Interviewer: The target is the flagellar secretion chaperone FliS from Gemmatimonadota: MSYATQASTYREMEVLSASPGQLVVMLYDHLLVALRRTHIAMEAHNPELRSSHLDRARLVITELLATLDREAGGEVAENLSALYTFFFTELVDLGLHPDVVRLGRVTAMVTDLRDAFAQASGVGLQSVAS

The starting binder is a nanobody, numbered sequentially along its chain: QVQLVESGGGSVQAGGSLRLSCAASGYIERIIATAWFRQAPGKGDERVAVIFPLVNLTNYADSVKGRFTISQDNAKNTVYLQMNSLKPEDTALYYCASEYRDDGGRSERNWGQGTQVTVSS

The predicted pose of the binder on its target:
Amino acid sequence: MSYATQASTYREMEVLSASPGQLVVMLYDHLLVALRRTHIAMEAHNPELRSSHLDRARLVITELLATLDREAGGEVAENLSALYTFFFTELVDLGLHPDVVRLGRVTAMVTDLRDAFAQASGVGLQSVAS
Amino acid sequence: QVQLVESGGGSVQAGGSLRLSCAASGYIERIIATAWFRQAPGKGDERVAVIFPLVNLTNYADSVKGRFTISQDNAKNTVYLQMNSLKPEDTALYYCASEYRDDGGRSERNWGQGTQVTVSS
């Protein structure tokens, strides 16, 4: 990858991070915190904390969905909406039927997506974004 | 449900290449993620690559970055793992798993049986 290509990617990330790009990665991080706290509450057999952390996780997903509405649609927005809807539905079901293994699979997928978004958005340019 | 069949394994000398295939069949409404795992003798499972078809995003284990590439062919319901610059340490049983949604809206994960890759010095 040439320097000009990396510089162009960095400039696009700065424009996006004035609003959507940094917000998206931050929202993924908040989602992961809520999922990990849900896991702890499940292991502690604490349904009130489990419900509270699942509510927070679902709220973060609605914020992720809202970022899509601001980007004017298209196939990418529709596909991301479908993916976020999948996670939302999983968390609803996990509230009804607690399942640590299933929660772990959701958490792993969100982690992989967070890492992929961070790399594509130029968060891997840590000397600048940190 | 979804059935996964791996192919493309075999023996190759270090520095060589192989392409593994993970063919999916059955009723699939939507595949959320497909991942390749490997299990070397005496070691636990390692997830080496994942693809999210809806957004065409991929992620790789550090041990294979730059050498392995995961890709998909939507027309054939097949996910590939192109393995270049193979090392003896890559010797393992390689298998795939897919996360998908069924008609009832529940997620499921199905596994293939695996294909052996052996890399000799």
């Amino acid at each position: 990858m040439s320097y000009a290509t990396q510089a162009s990617t960095y400039r696009e990330m700065e424009v996006l991070s004035a609003s959507p790009g940094q917000l998206v990665v931050m929202l993924y991080d908040h989602l992961l915190v809520a999922l990990r706290r849900t896991h702890i509450a499940m292991e502690a057999h604490n349904p009130e904390l489990r419900s509270s952390h699942l509510d927070r996780a679902r709220l973060v997903i609605t914020e992720l969905l809202a970022t899509l509405d601001r980007e004017a649609g298209g196939e990418v927005a529709e596909n991301l909406s479908a993916l976020y809807t999948f996670f939302f539905t999983e968390l609803v079901d996990l509230g009804l039927h607690p399942d640590v293994v299933r929660l772990g699979r959701v958490t792993a997928m969100v982690t992989d997506l967070r890492d992929a978004f961070a790399q594509a958005s130029g968060v891997g340019l840590q000397s600048v974004a940190s | 449900q979804v059935q996964l069949v791996e192919s493309g394994g075999g023996s190759v000398q270090a520095g060589g290449s192989l392409r593994l295939s993970c063919a999916a069949s059955g009723y699939i409404e939507r595949i959320i993620a497909t991942a390749w795992f490997r299990q070397a003798p005496g070691k636990g499972d390692e997830r080496v690559a994942v693809i999210f078809p809806l957004v065409n995003l991929t992620n790789y284990a550090d041990s294979v970055k730059g050498r392995f590439t995961i890709s998909q062919d939507n027309a054939k319901n097949t996910v590939y793992l192109q393995m270049n610059s193979l090392k003896p340490e890559d010797t393992a049983l390689y298998y795939c798993a897919s996360e998908y949604r069924d008609d009832g809206g529940r997620s499921e994960r199905n596994w293939g049986q695996g294909t052996q890759v052996t890399v000799s010095s």

Designer: All the structures and outcomes here are computed predictions, untested by experiment.

Interviewer: What happens on changing the binder's glutamate 99 to aspartate?

Designer: Glu99, in the CDR3 loop, forms a salt bridge with the target's Arg105 and rests against its Met109. The candidate ranks far better, so the edit is kept. Asp99 still touches Met109 but loses the salt bridge. Elsewhere, binder Ile32 reaches target Met109, binder Leu57 meets target Leu113 and binder Arg106 hydrogen-bonds to target His97, while some other contacts lapse. The shorter side chain may let the surfaces settle together more comfortably.

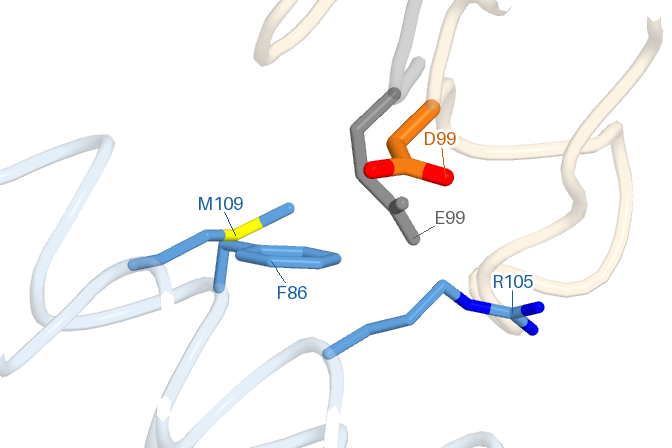
Glutamate 99 to aspartate, with the old side chain gray, the new one orange, and target Phe86, Arg105 and Met109 blue. In every panel, a dashed line is a polar contact in that particular model; the description keeps to bonds found in a majority of the models.

Interviewer: What about serine 107 to arginine?

Designer: Ser107, in CDR3, lies against the target's Phe86 and hydrogen-bonds to its Glu90 through both backbone and side chain. This edit is expected to reduce affinity sharply relative to the best design so far. No reliable binding arrangement emerges. Arginine could in principle pair with a glutamate, but it is probably too bulky here.

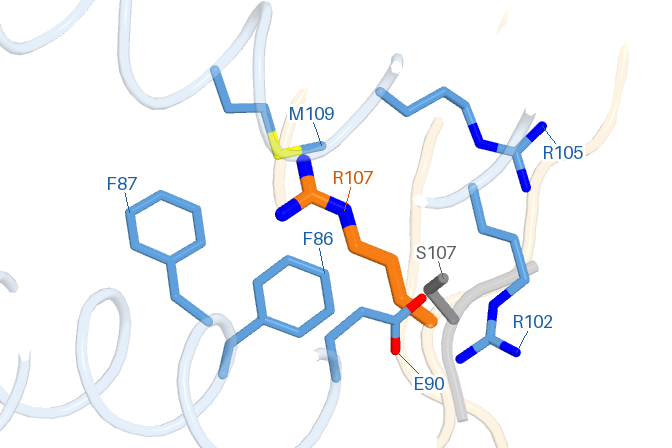
Serine 107 to arginine, laid onto the earlier pose near target Phe86, Glu90, Arg102 and Arg105.

Interviewer: And leucine 57 to glutamate, together with serine 107 to alanine?

Designer: Leu57, in CDR2, touches target Asp112, Leu113 and Ala116, while Ser107 bonds to target Glu90. The pair ranks far worse. The nanobody sits differently, with Glu57 against target Ala82 and Thr85, and Ala107 just grazing target Asp55. Charge on a largely hydrophobic patch or loss of the serine hydroxyl could be responsible, but the effects can't be separated.

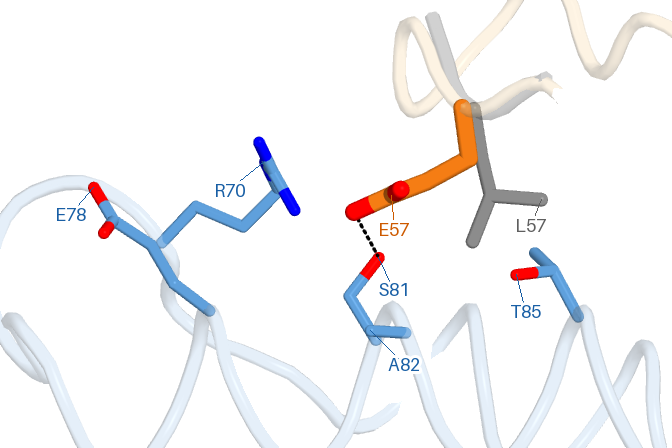
Leucine 57 to glutamate, with the old binder laid onto the new pose near target Ala82 and Thr85.

Interviewer: How does valine 55 to tyrosine fare?

Designer: Val55, in CDR2, nestles against the target's Asn79 and Leu80. Tyrosine is expected to reduce affinity greatly. The binder can't be placed with confidence, which suggests that a large aromatic ring doesn't fit against this stretch of helix.

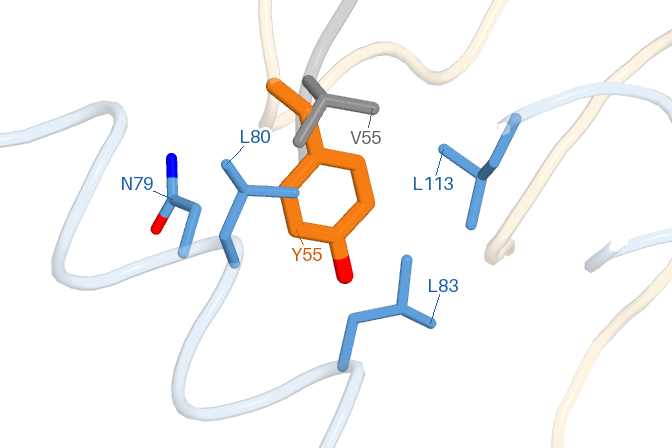
Valine 55 to tyrosine, beside target Asn79, Leu80, Leu83 and Leu113.

Interviewer: What comes of changing aspartate 99 to asparagine?

Designer: Asp99 leans on the target's Met109. With the amide in its place, the candidate ranks far worse, and the predicted complex becomes uncertain. The two side chains are nearly the same size, so the negative charge probably matters, perhaps because target Arg105 is nearby even without a salt bridge.

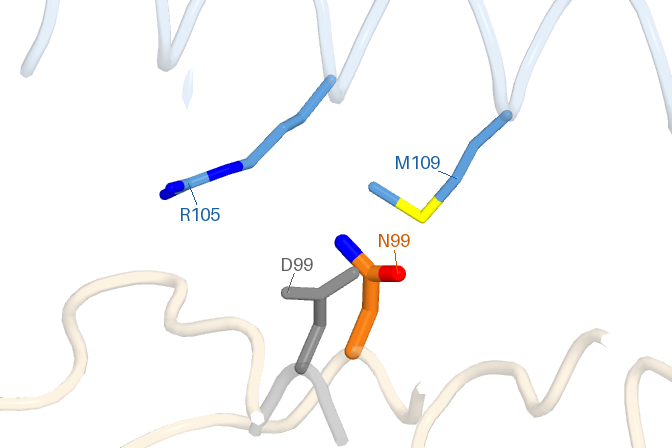
Aspartate 99 to asparagine, near target Arg105 and Met109.

Interviewer: And aspartate 99 to isoleucine?

Designer: This puts a hydrophobic side chain where Asp99 meets target Met109. It is expected to reduce affinity by a wide margin, and it yields no dependable placement. Taken together, the variants suggest that this position needs a side chain that is both short and acidic.

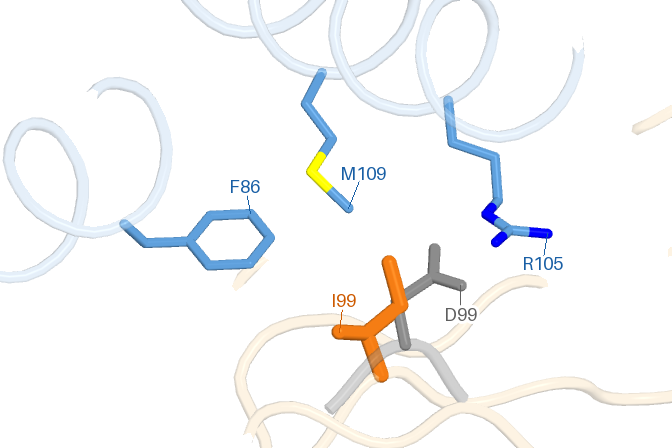
Aspartate 99 to isoleucine, laid onto the earlier pose beside target Phe86, Arg105 and Met109.

Interviewer: What about valine 55 to proline?

Designer: This replaces the valine next to target Asn79 and Leu80, and it ranks far worse. Pro55 makes no lasting contact, and the binder's neighboring Leu54 loses its backbone hydrogen bond to Asn79, though binder Arg106 now touches target Asp93. Proline's ring restricts the backbone and may bend the loop away from the helix.

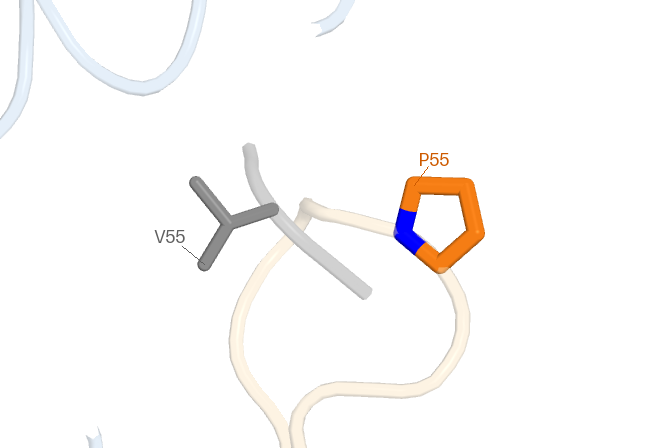
Valine 55 to proline, with the old binder laid onto the new pose and no target residue close enough to draw.

Interviewer: What does leucine 57 to isoleucine do?

Designer: Leu57 sits against the target's Asp112, Leu113 and Ala116. The edit is expected to enhance affinity, and it joins Asp99 in the best design so far. Ile57 steadily touches only Leu113, so the contacts don't explain the gain. Perhaps branching nearer the backbone steadies the residue while keeping it hydrophobic.

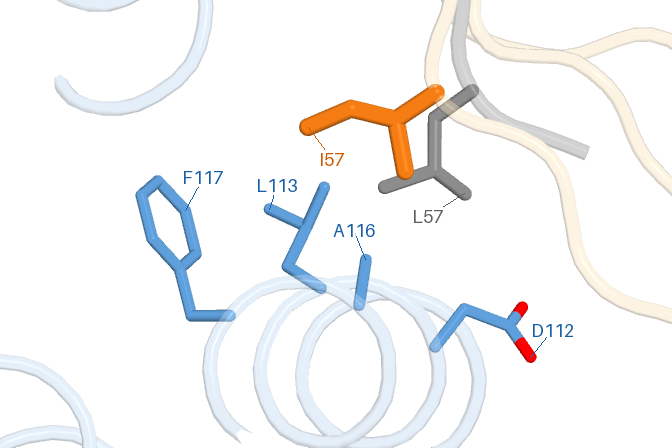
Leucine 57 to isoleucine, beside target Asp112, Leu113, Ala116 and Phe117.

Interviewer: How about threonine 34 to isoleucine?

Designer: Thr34, in CDR1, has no regular contact with the target. The candidate ranks about the same, so threonine stays. Ile34 doesn't engage the target either, which may be why the swap matters little. A hydrogen bond appears between binder Asn59 and target Asp115, with no evident benefit.

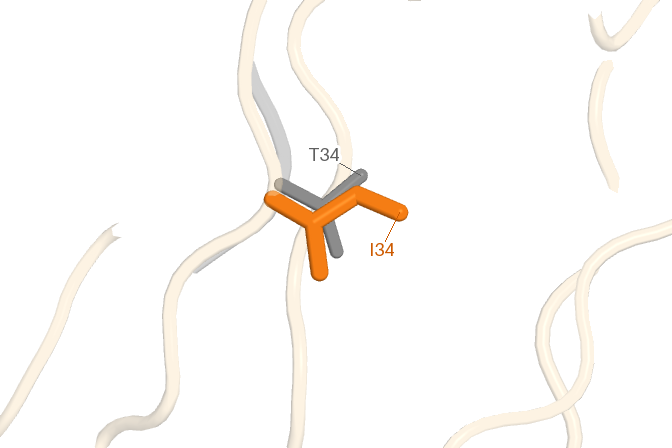
Threonine 34 to isoleucine, with no target residue near enough to show.

Interviewer: What happens with arginine 106 to threonine?

Designer: Arg106, in CDR3, forms a salt bridge with target Asp93 and a hydrogen bond with target His97, and it also presses close to the positively charged target Arg102. Expected affinity is essentially unchanged, and the edit isn't kept. Thr106 only brushes target Glu90, Asp93 and Arg102. Relief from charge repulsion may offset the lost bonds.

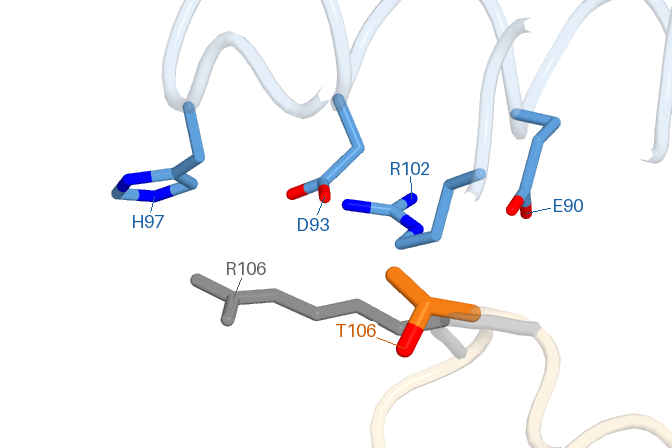
Arginine 106 to threonine, near target Glu90, Asp93, His97 and Arg102.

Interviewer: And asparagine 59 to glycine, along with arginine 109 to leucine?

Designer: Asn59, in CDR2, hydrogen-bonds to target Asp112. Arg109, in CDR3, lies against target Arg105 despite their like charges. Together the edits are expected to reduce affinity severely. The nanobody shifts to another pose, with Gly59 out of steady contact and Leu109 against target Arg58 and Val92. Either edit, or both, could have unsettled the original arrangement.

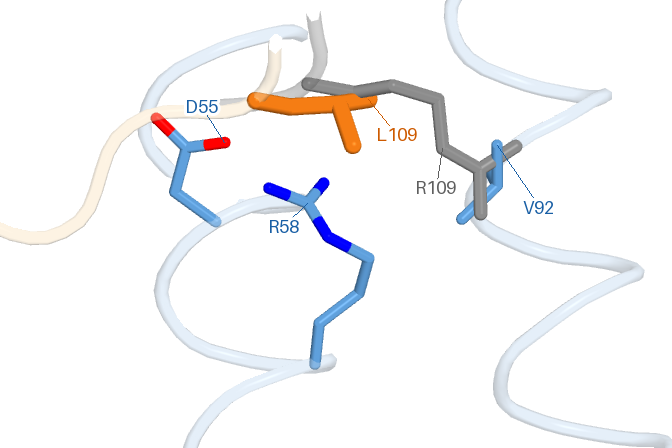
Arginine 109 to leucine, with the old binder laid onto the new pose near target Asp55, Arg58 and Val92.

Interviewer: How does serine 107 to asparagine fare?

Designer: Ser107 touches target Phe86 and bonds to target Glu90. The ranking hardly moves, so serine remains. Asn107 keeps the Phe86 contact and a side-chain hydrogen bond to Glu90, though not the backbone one. Binder Arg30 gains a contact with target Ala82, while others disappear, including binder Arg106's salt bridge. A compact hydrogen-bond donor seems to be enough here.

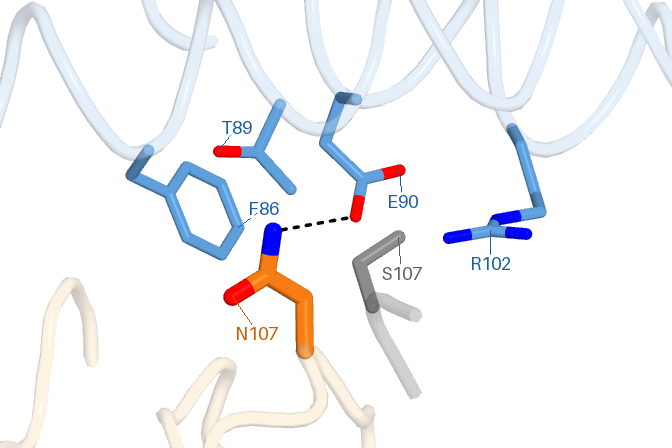
Serine 107 to asparagine, beside target Phe86, Thr89, Glu90 and Arg102.

Interviewer: What about arginine 109 to lysine?

Designer: Arg109 rests on the target's Arg105, and lysine carries the same charge. The candidate ranks far worse, with no convincing bound pose. Arginines can stack their flat guanidinium groups despite the repulsion, and lysine's inability to do so could explain the loss.

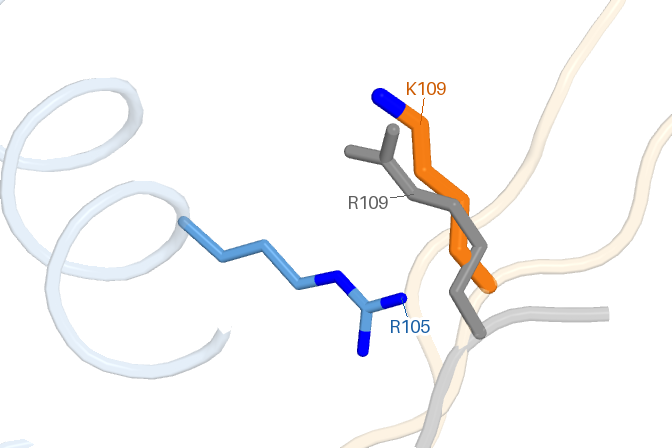
Arginine 109 to lysine, next to target Arg105.

Interviewer: And leucine 54 to tyrosine?

Designer: Leu54, in CDR2, touches target Asn79 and hydrogen-bonds to it through the backbone. Little change in affinity is expected, and leucine is retained. Tyr54 makes the same contacts, probably because a backbone bond depends little on the side chain.

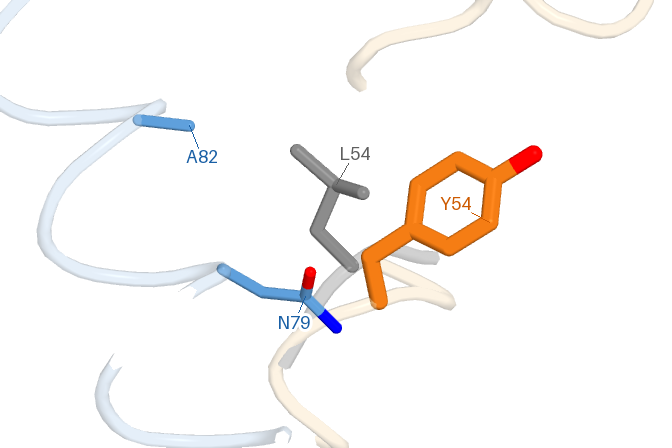
Leucine 54 to tyrosine, near target Asn79 and Ala82.

Interviewer: What comes of alanine 33 to threonine, combined with aspartate 102 to asparagine?

Designer: Neither Ala33, in CDR1, nor Asp102, in CDR3, consistently touches the target. The candidate ranks better, and both edits enter the best design so far. Thr33 now reaches target Met109, and binder Phe52 meets target Leu83, while Asn102 still has no steady contact. Fuller packing around the methionine is a plausible reason, but neither edit can be credited alone.

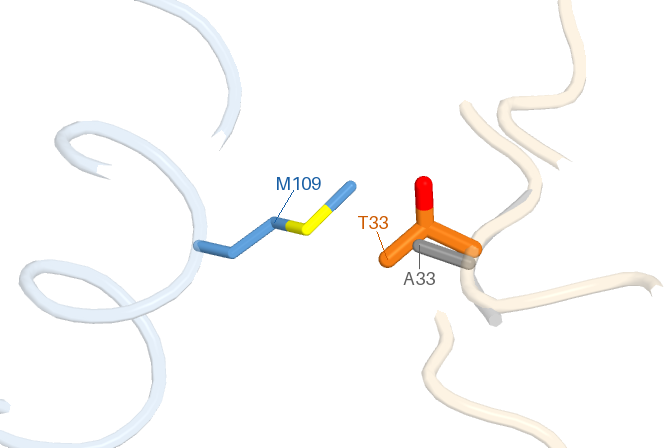
Alanine 33 to threonine, beside target Met109.

Interviewer: What does isoleucine 32 to tyrosine do?

Designer: Ile32, in CDR1, touches both Phe86 and Met109 on the target. The edit is expected to reduce affinity. Tyr32 keeps Phe86 and picks up target Leu83, but lets go of Met109. The smaller, branched side chain appears to suit this hydrophobic spot better.

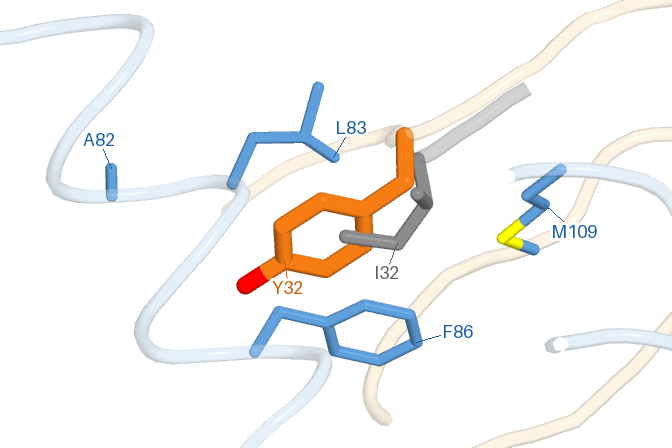
Isoleucine 32 to tyrosine, among target Ala82, Leu83, Phe86 and Met109.

Interviewer: How about asparagine 59 to aspartate?

Designer: Asn59 hydrogen-bonds to the target's Asp112. With aspartate, the candidate ranks far worse, and its position on the target is uncertain. The likely cause is that a hydrogen-bond donor becomes a negative charge facing another negative charge.

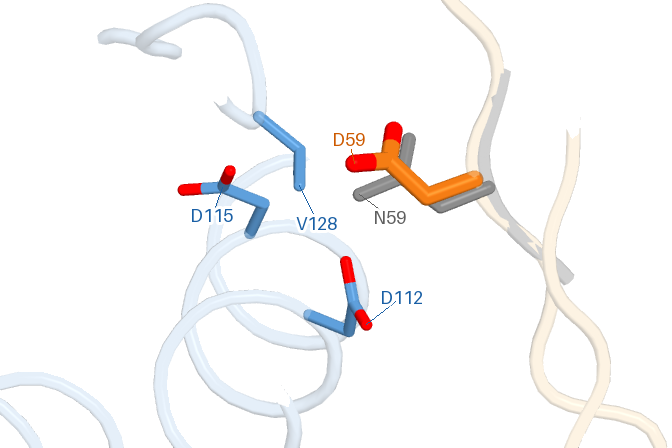
Asparagine 59 to aspartate, laid onto the earlier pose near target Asp112, Asp115 and Val128.

Interviewer: And leucine 54 to serine?

Designer: Leu54 lies against target Asn79, with a backbone hydrogen bond between them. This candidate ranks roughly level with the best design so far and isn't carried forward. Ser54 preserves both interactions. As with tyrosine, the backbone seems to matter more than the side chain.

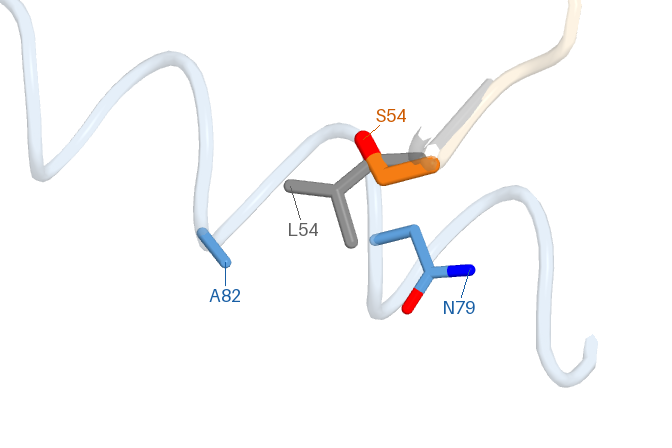
Leucine 54 to serine, near target Asn79 and Ala82.

Interviewer: Which design is best overall?

Designer: The one combining glutamate 99 to aspartate, leucine 57 to isoleucine, alanine 33 to threonine and aspartate 102 to asparagine. It ranks far better than the start, and its interface is predicted with confidence. Its sequence is: QVQLVESGGGSVQAGGSLRLSCAASGYIERIITTAWFRQAPGKGDERVAVIFPLVNITNYADSVKGRFTISQDNAKNTVYLQMNSLKPEDTALYYCASDYRNDGGRSERNWGQGTQVTVSS

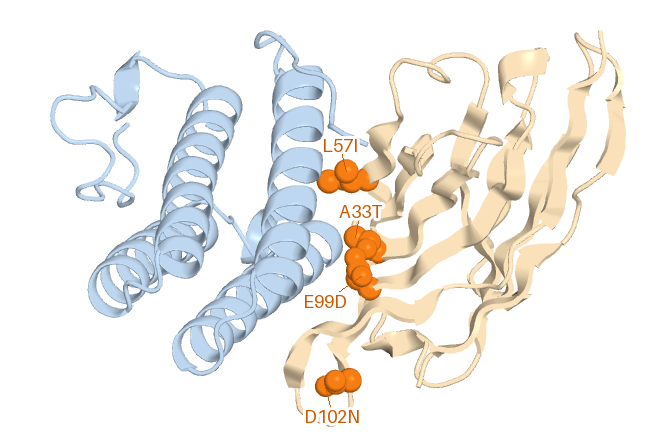
The whole final complex, with the target pale blue, the binder pale orange and the side chains that differ from the start as orange spheres.

Interviewer: So what does this target want from a binder?

Designer: The predictions favor close-fitting cover for the hydrophobic face of its helices: Leu80, Leu83, Phe86, Met109, Leu113 and Ala116. The binder supplies that with Phe52 and the compact, branched Ile32, Thr33, Val55 and Ile57.

Around that patch, they favor specific polar partners. Binder Asn59 and framework Arg47 engage target Asp112, and a small hydrogen-bond donor at binder position 107 serves target Glu90. Near target Arg105, the binder does best with a short acid at 99 and arginine at 109. Binder position 54 holds target Asn79 through its backbone and, like 34 and 106, tolerates the replacements tried.

The predictions disfavor tyrosine at binder positions 32 and 55, proline at 55, aspartate at 59, an uncharged residue at 99, arginine at 107 and even the seemingly mild lysine at 109.